The target is a putative two-component response regulator from Chloroflexota: MRVLLADDQPALRSAVRFLLEQEPDLSIVGEVGDVAGLMERVAALHPDLLLLDWELPGLNAVRSARHVINSLYAECPDLHIIVLSGRPEAGLLALAVGADSFVSKADPPERLLAALRRVKLKSR

The starting binder is a 116-residue nanobody: QLQLVESGGGLVQAGGSLRLSCTASGSTVEMGWFRQGPGKEREFVATIALRSGTTYYVDSVKGRFTISRDNAKNTLYLQMNSLKSEDTAVYYCAAVKDYEAPYPYWGKGTRVTVSS

Co-folded model of the target and the binder:
Amino acid sequence: MRVLLADDQPALRSAVRFLLEQEPDLSIVGEVGDVAGLMERVAALHPDLLLLDWELPGLNAVRSARHVINSLYAECPDLHIIVLSGRPEAGLLALAVGADSFVSKADPPERLLAALRRVKLKSR
Amino acid sequence: QLQLVESGGGLVQAGGSLRLSCTASGSTVEMGWFRQGPGKEREFVATIALRSGTTYYVDSVKGRFTISRDNAKNTLYLQMNSLKSEDTAVYYCAAVKDYEAPYPYWGKGTRVTVSS
């Protein structure tokens, strides 16, 4: 499973990369730090999964997030989107604008691994 | 399967108030209100995280609307004050049951009409 990581904080990206590299059949095919770069990378890489930080620069408003997610699915219809956030209210918002799932940054790392494994099972 | 039942909608004059209620048939981790105005897409209004009680509002309703919940009754509220004609919409309760298989559950909606 080919994973694109969208987060503007290098330390968080490194921690997520370290965690994901322990999973069999996962590879991080790219990283991007803002919405402007995100569309280009998805078009170029056609990942299976996007890990999308809700706080990513350019994704500030619910209307902007809906537009971005719609554009991502238009470009890559088989894409799965997991939203990451440290804000407790983000889960319902992310799902309502079209994301496939949500993981809180405040939860243990095992929660993200469980979400990734569920995506792997569906993509078979 | 989670069911959400809204009530409290109606016709009100601008400047007036309404209180919406939403009762959930089971446990949730997050609940919120969305609305859909005539000819518009459904938009976010407010959410409350059930564990922390943290609230978040769209800018257009800050200071006028208050989201709250009653844990004993498993009921979400939206107190809407200083209503404006642009608040006219069908209001939907939404909830997430759990984060392991996250899926937004929606109520059928309750209509709010604000007359000028």
């Amino acid at each position: 499973m080919r994973v694109l990581l969208a987060d503007d904080q290098p330390a968080l990206r490194s921690a997520v990369r370290f965690l994901l590299e322990q999973e069999p059949d996962l590879s991080i095919v790219g990283e991007v730090g803002d919405v402007a770069g995100l569309m280009e990378r998805v078009a170029a890489l056609h990942p299976d999964l996007l890990l999308l930080d809700w706080e990513l620069p350019g994704l500030n408003a619910v209307r902007s997030a809906r537009h971005v997610i719609n554009s991502l699915y238009a470009e890559c219809p088989d894409l799965h989107i997991i939203v990451l956030s440290g804000r407790p209210e983000a889960g319902l918002l992310a799902l309502a604008v079209g994301a496939d799932s949500f993981v809180s940054k405040a939860d243990p790392p095992e929660r993200l691994l469980a979400a990734l494994r569920r995506v792997k099972l569906k993509s078979r | 399967q989670l069911q959400l039942v809204e009530s409290g909608g109606g016709l009100v004059q601008a400047g007036g108030s309404l209180r919406l209620s939403c009762t959930a048939s089971g446990s949730t981790v997050e609940m919120g209100w969305f609305r859909q105005g005539p000819g518009k897409e459904r938009e976010f209004v407010a959410t409350i995280a059930l564990r922390s009680g943290t609230t978040y509002y769209v800018d257009s309703v800050k200071g006028r609307f208050t989201i709250s919940r009653d844990n004993a009754k498993n009921t979400l509220y939206l107190q809407m004050n200083s209503l404006k004609s642009e608040d006219t919409a069908v209001y939907y309760c939404a909830a997430v049951k759990d984060y392991e298989a996250p899926y937004p559950y929606w109520g059928k909606g309750t209509r709010v009409t604000v007359s000028s």

The site centers on a target helix, P88 to A96, which offers the acidic E89 and three leucines, L92, L93 and L95. Nearby, the target presents D100 in a loop, S101 and F102 in a strand, and V62, R66 and R118 on other helices. Numbering is sequential along each chain, with no antibody scheme, and substitutions are always in the binder. All structures and outcomes here are predictions, with no measured affinities behind them. Each mutant is compared with the baseline, the best design so far.

The first mutant combines T54S and P102G. T54 grazes target P88 and E89, while P102 rests on target L95 and S101. Computed binding goes up, and both substitutions enter the baseline. S54 sits against target P88, and backbone hydrogen bonds now join G102 to target D100 and Y99 to target F102, although bonds to target R66 and R118 are lost. Glycine supplies the amide hydrogen that proline lacks, which may favor this pairing, but either substitution could contribute.

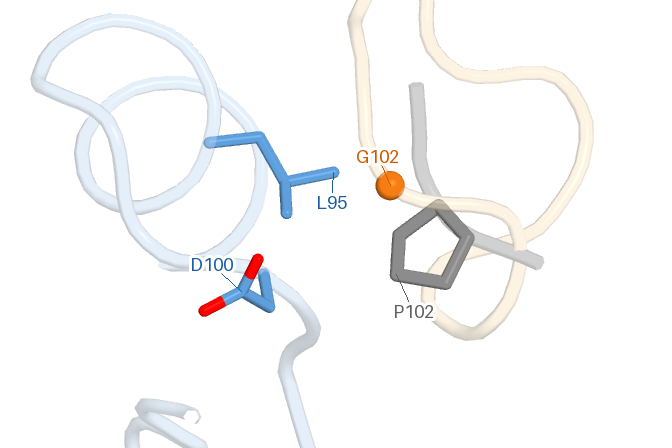
P102G beside target L95 and D100, with the old side chain gray, the new residue orange and the target's residues blue. Here and below, any dashes link polar atoms that lie close in one sampled model; some don't hold up in repeat predictions, and the text doesn't count them.

Next come A94S and G102P, where A94 touches target L92 and G102 bonds to target D100. Computed binding goes down sharply. Proline regains target L95 and S101, but the backbone bonds to target D100 and F102 both vanish. That loss is a plausible cause, though placing a polar serine against target L92 may also cost something.

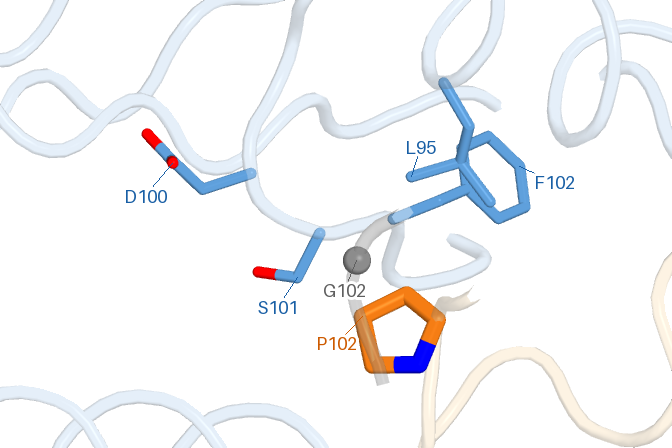
G102P with target L95, D100, S101 and F102.

E100D and G102H replace a glutamate that forms a salt bridge with target R118 and the glycine bonded to target D100. Here computed binding goes down. The new aspartate bridges to target R111 and R118, but the histidine only brushes the surface. The added ion pair apparently does not make up for the missing backbone bond.

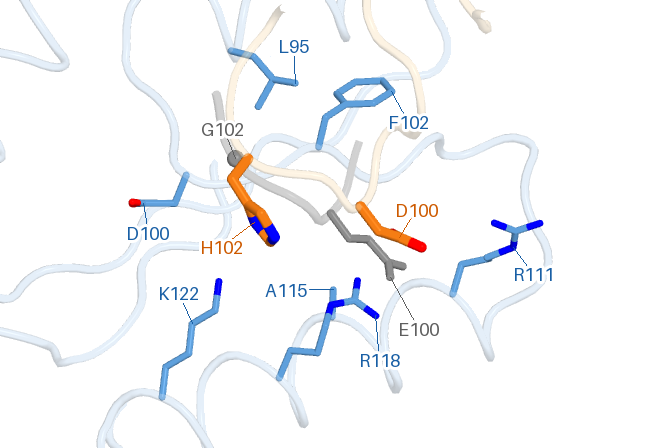
E100D and G102H near target D100, R111, R118 and K122.

G32F is paired with P104F. G32 scarcely reaches target L92, whereas P104 lies across target L92, L95 and A96. Computed binding falls steeply, and the mutant cannot be placed reliably on the target. Two added rings may crowd the helix, although no contacts are available to confirm this.

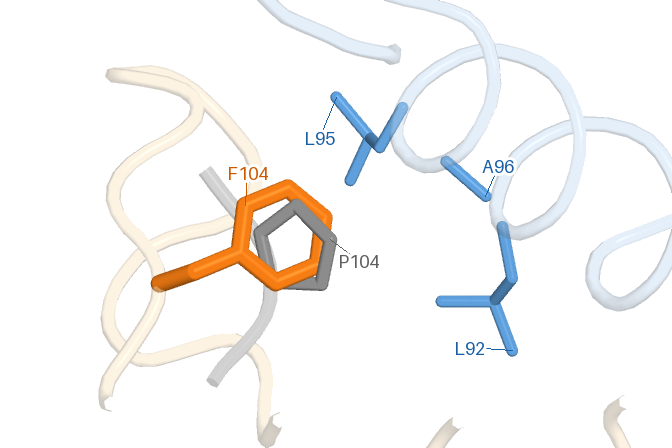
P104F with target L92, L95 and A96.

S54K and P104N alter the serine against target P88 and the same proline over the helix. Computed binding holds about level, and the baseline is kept. K54 makes only glancing contact, while N104 touches target L92 and hydrogen-bonds to its backbone. That bond may offset the lost nonpolar contact.

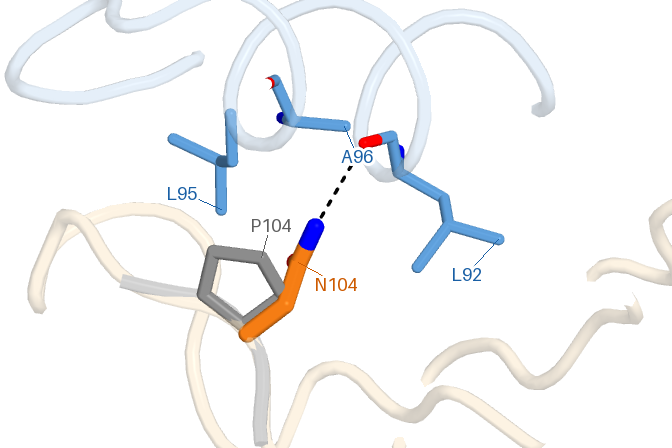
P104N with target L92, L95 and A96.

Another mutant carries E30W, E100Y and G102V. E30 lies against target E89 and L92 and bonds to the leucine's backbone, E100 pairs with target R118, and G102 bonds to target D100. The result is a large drop in computed binding, with no dependable model of the complex. Bulkier residues may disrupt all of these polar links, but their effects cannot be separated.

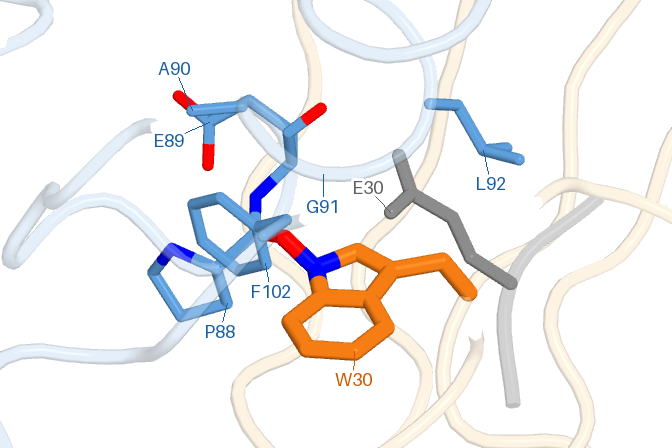
E30W beside target P88 through L92 and F102.

S52N, V96M and Y99K arrive together. S52 skims target P88, V96 meets target L92 and L95, and Y99 rests on target G91 and F102, pairing with the latter's backbone. Computed binding goes far down. The binder shifts, and although M96 reaches target F102, K99 hardly touches anything and W106 leaves target A96. Loss of the tyrosine's flat ring is a reasonable suspect.

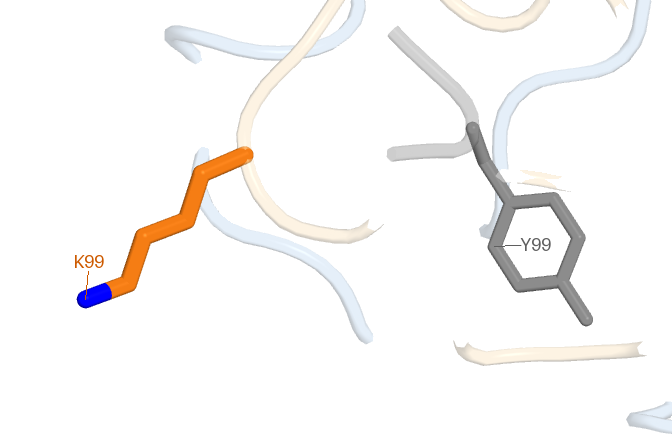
Y99K, with no target residue close enough to be drawn.

S52N alone changes just the serine at the fringe of target P88. Computed binding is essentially unchanged, and the substitution is not retained. N52 makes no lasting contact, which points to V96M, Y99K or both as the source of the preceding drop.

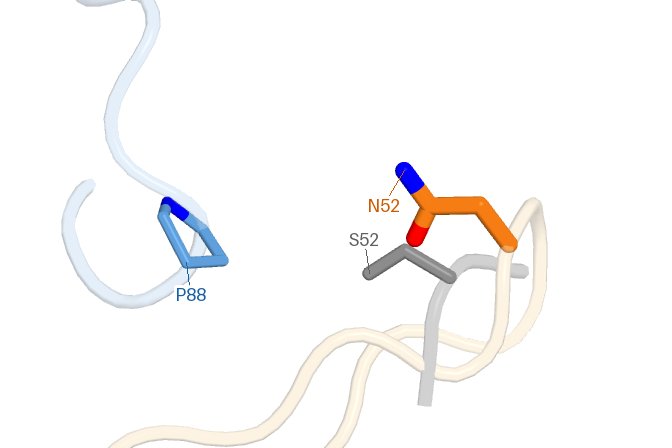
S52N near target P88.

Y99K now accompanies E100D, replacing the residues that engage target F102 and R118. Down goes computed binding, by a wide margin. The binder again shifts, with both new residues engaging target R111 and V96 leaving target L95. Since both Y99K mutants move, the tyrosine probably helps set the binder's position.

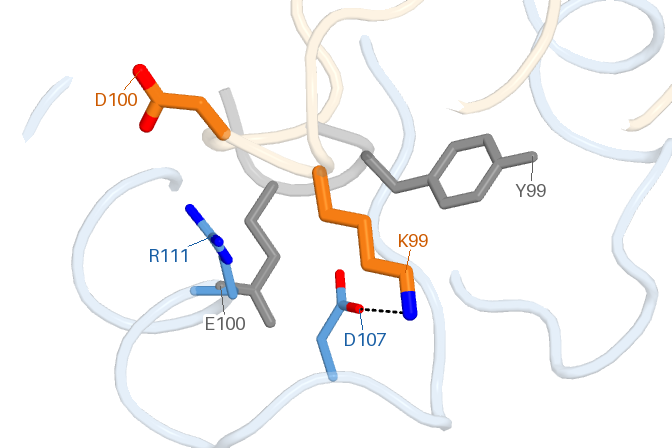
Y99K and E100D with target D107 and R111.

A49D, V96E and E100W change an alanine just within reach of target P88, the valine on target L92 and L95, and the glutamate paired with target R118. Computed binding drops heavily, and no trustworthy placement emerges. A carboxylate against leucines would be costly to strip of water, and tryptophan cannot form the salt bridge, but either explanation is conjecture.

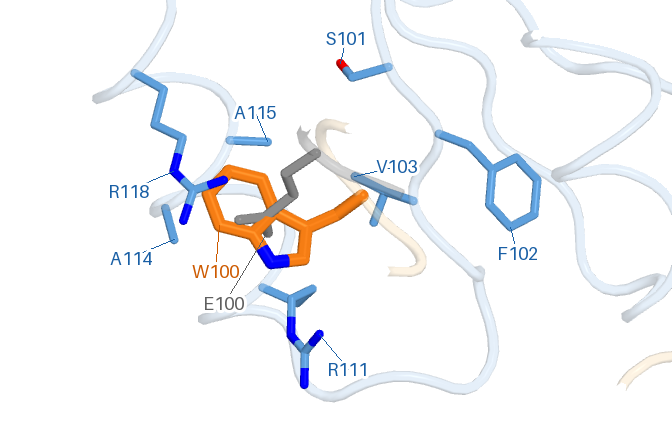
E100W laid onto the baseline pose, near target F102, R111, A115 and R118.

In the M31F and Y99M mutant, the outgoing methionine grazes target L92 and the outgoing tyrosine lies on target G91 and F102. Computed binding goes down greatly, leaving the binder's position uncertain. This fits a need for the ring at position 99, although F31 might also disturb the nanobody's own packing.

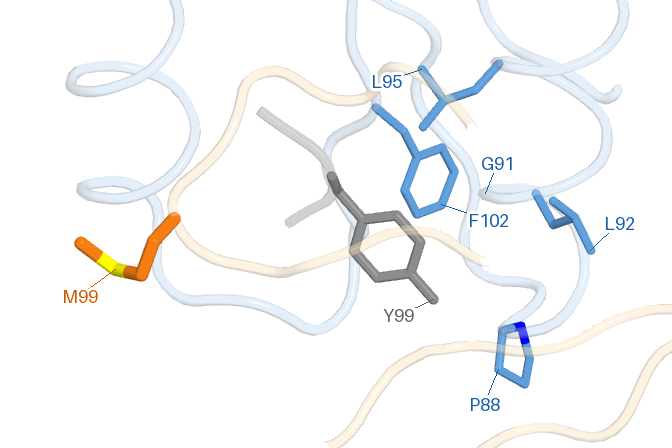
Y99M laid onto the baseline pose, near target G91, L95 and F102.

A49T by itself enlarges the alanine that lightly touches target P88. Computed binding goes up, and T49 joins the baseline. The threonine settles against target E89, taking over a contact from T47. A slightly larger, uncharged side chain seems to fill the space beside this glutamate better.

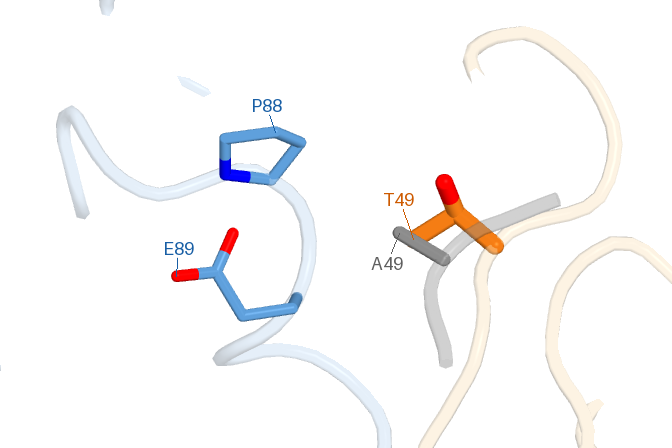
A49T with target P88 and E89.

E30K, Y56Q and E100G follow. E30 contacts target E89 and bonds to the backbone of target L92, Y56 covers target E89 and L93, and E100 in this baseline only brushes target R118 and its neighbors. A steep fall in computed binding results, without a credible bound arrangement. Reversing the charge at position 30 or removing the ring at 56 could be responsible, as could a looser loop at 100.

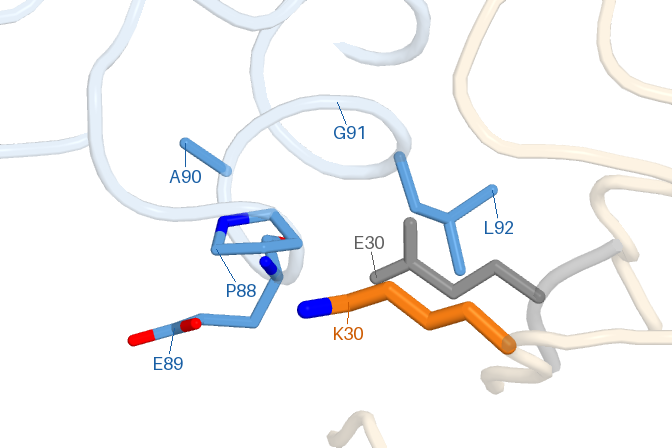
E30K beside target P88 through L92.

T47V, V96A and A101D make up the next mutant. T47 skims target E89 and L92, V96 presses on target L92 and L95, and A101 just reaches target D100 and R118. With these, computed binding goes up, and all three are carried forward. V47 lies against target L92 and L93, and D101 forms a salt bridge with target R118 as D98 loses its own. A96 makes little contact, and F34 and A94 leave target L92. Valine's nonpolar fit and the relocated ion pair may outweigh these losses, though none of the substitutions is tested alone.

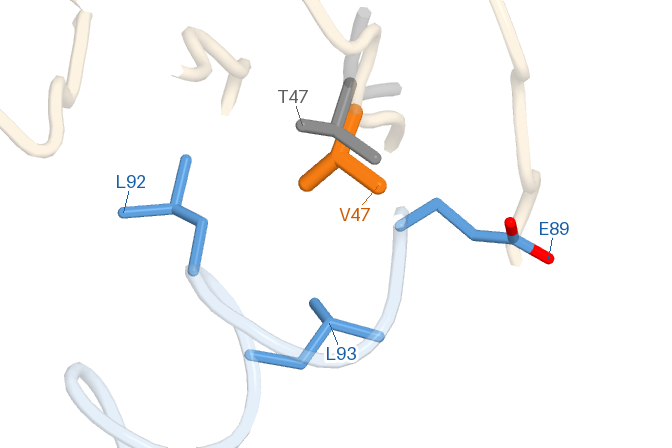
T47V with target E89, L92 and L93.

P104F, now on its own, replaces a proline resting on target L95. Computed binding goes down a long way. The ring reaches target L92, L95 and A96, but E30, F44 and V47 lose their packing against target E89, V62 and L93, respectively. The larger residue probably gains its contacts by prying others apart.

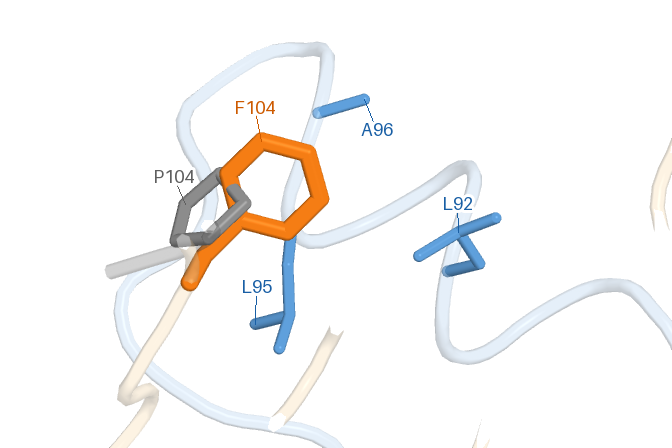
P104F as a single substitution, with target L92, L95 and A96.

S54R replaces a serine that in this baseline touches target E89. Computed binding declines severely. The arginine lies against target P88 without bridging to target E89, while elsewhere target R118 loses its backbone hydrogen bond from E100 and its salt bridge with D101. Lysine was tolerated here alongside P104N in an earlier baseline, so charge alone is an unlikely reason, and the local contacts do not explain the drop.

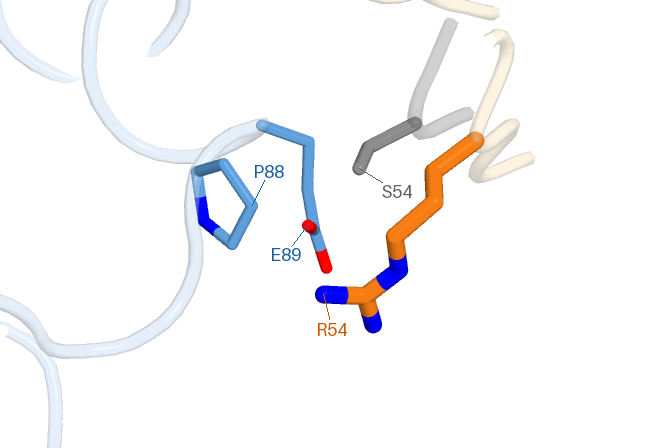
S54R with target P88 and E89.

The best design carries T47V, A49T, T54S, V96A, A101D and P102G, with a confidently modelled interface and computed binding far above the start: QLQLVESGGGLVQAGGSLRLSCTASGSTVEMGWFRQGPGKEREFVAVITLRSGSTYYVDSVKGRFTISRDNAKNTLYLQMNSLKSEDTAVYYCAAAKDYEDGYPYWGKGTRVTVSS

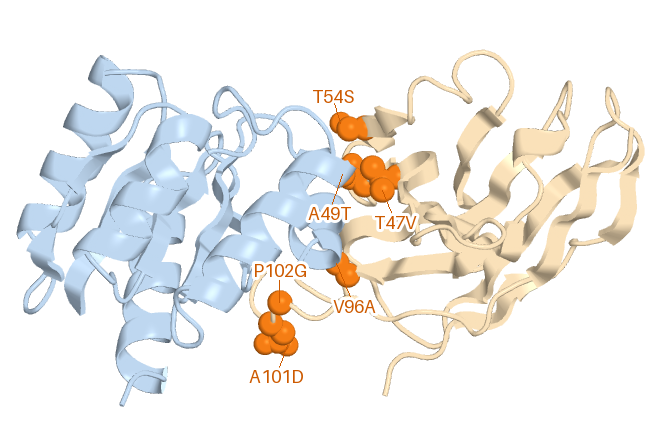
The whole final complex, with the target pale blue, the binder pale orange and the side chains that differ from the start as orange spheres.

The predictions favor a binder that covers the target's leucine-rich helix with nonpolar side chains. F44, V47 and Y56 gather around target L93, with V47 also reaching target L92, while P104 meets target L95, and F34 and W106 meet target A96. Small hydroxyl-bearing residues at binder positions 49 and 54 suit the P88 and E89 end of the target helix, and E30 bonds to the backbone of target L92.

Beside the helix, they favor tyrosine at binder position 99 and glycine at 102, which pair backbone to backbone with target F102 and D100, and acidic residues at binder positions 100 and 101 facing target R118. Binder position 52 tolerates asparagine, and alanine suffices at 96 alongside V47 and D101.

The clearest things to avoid are phenylalanine at binder position 104 and arginine at 54, each of which sharply lowers computed binding alone. Every mutant that replaces E30, Y99 or G102 also fares worse, though always with other substitutions present. An added contact is favored here mainly when the helix packing and the backbone pairing survive it.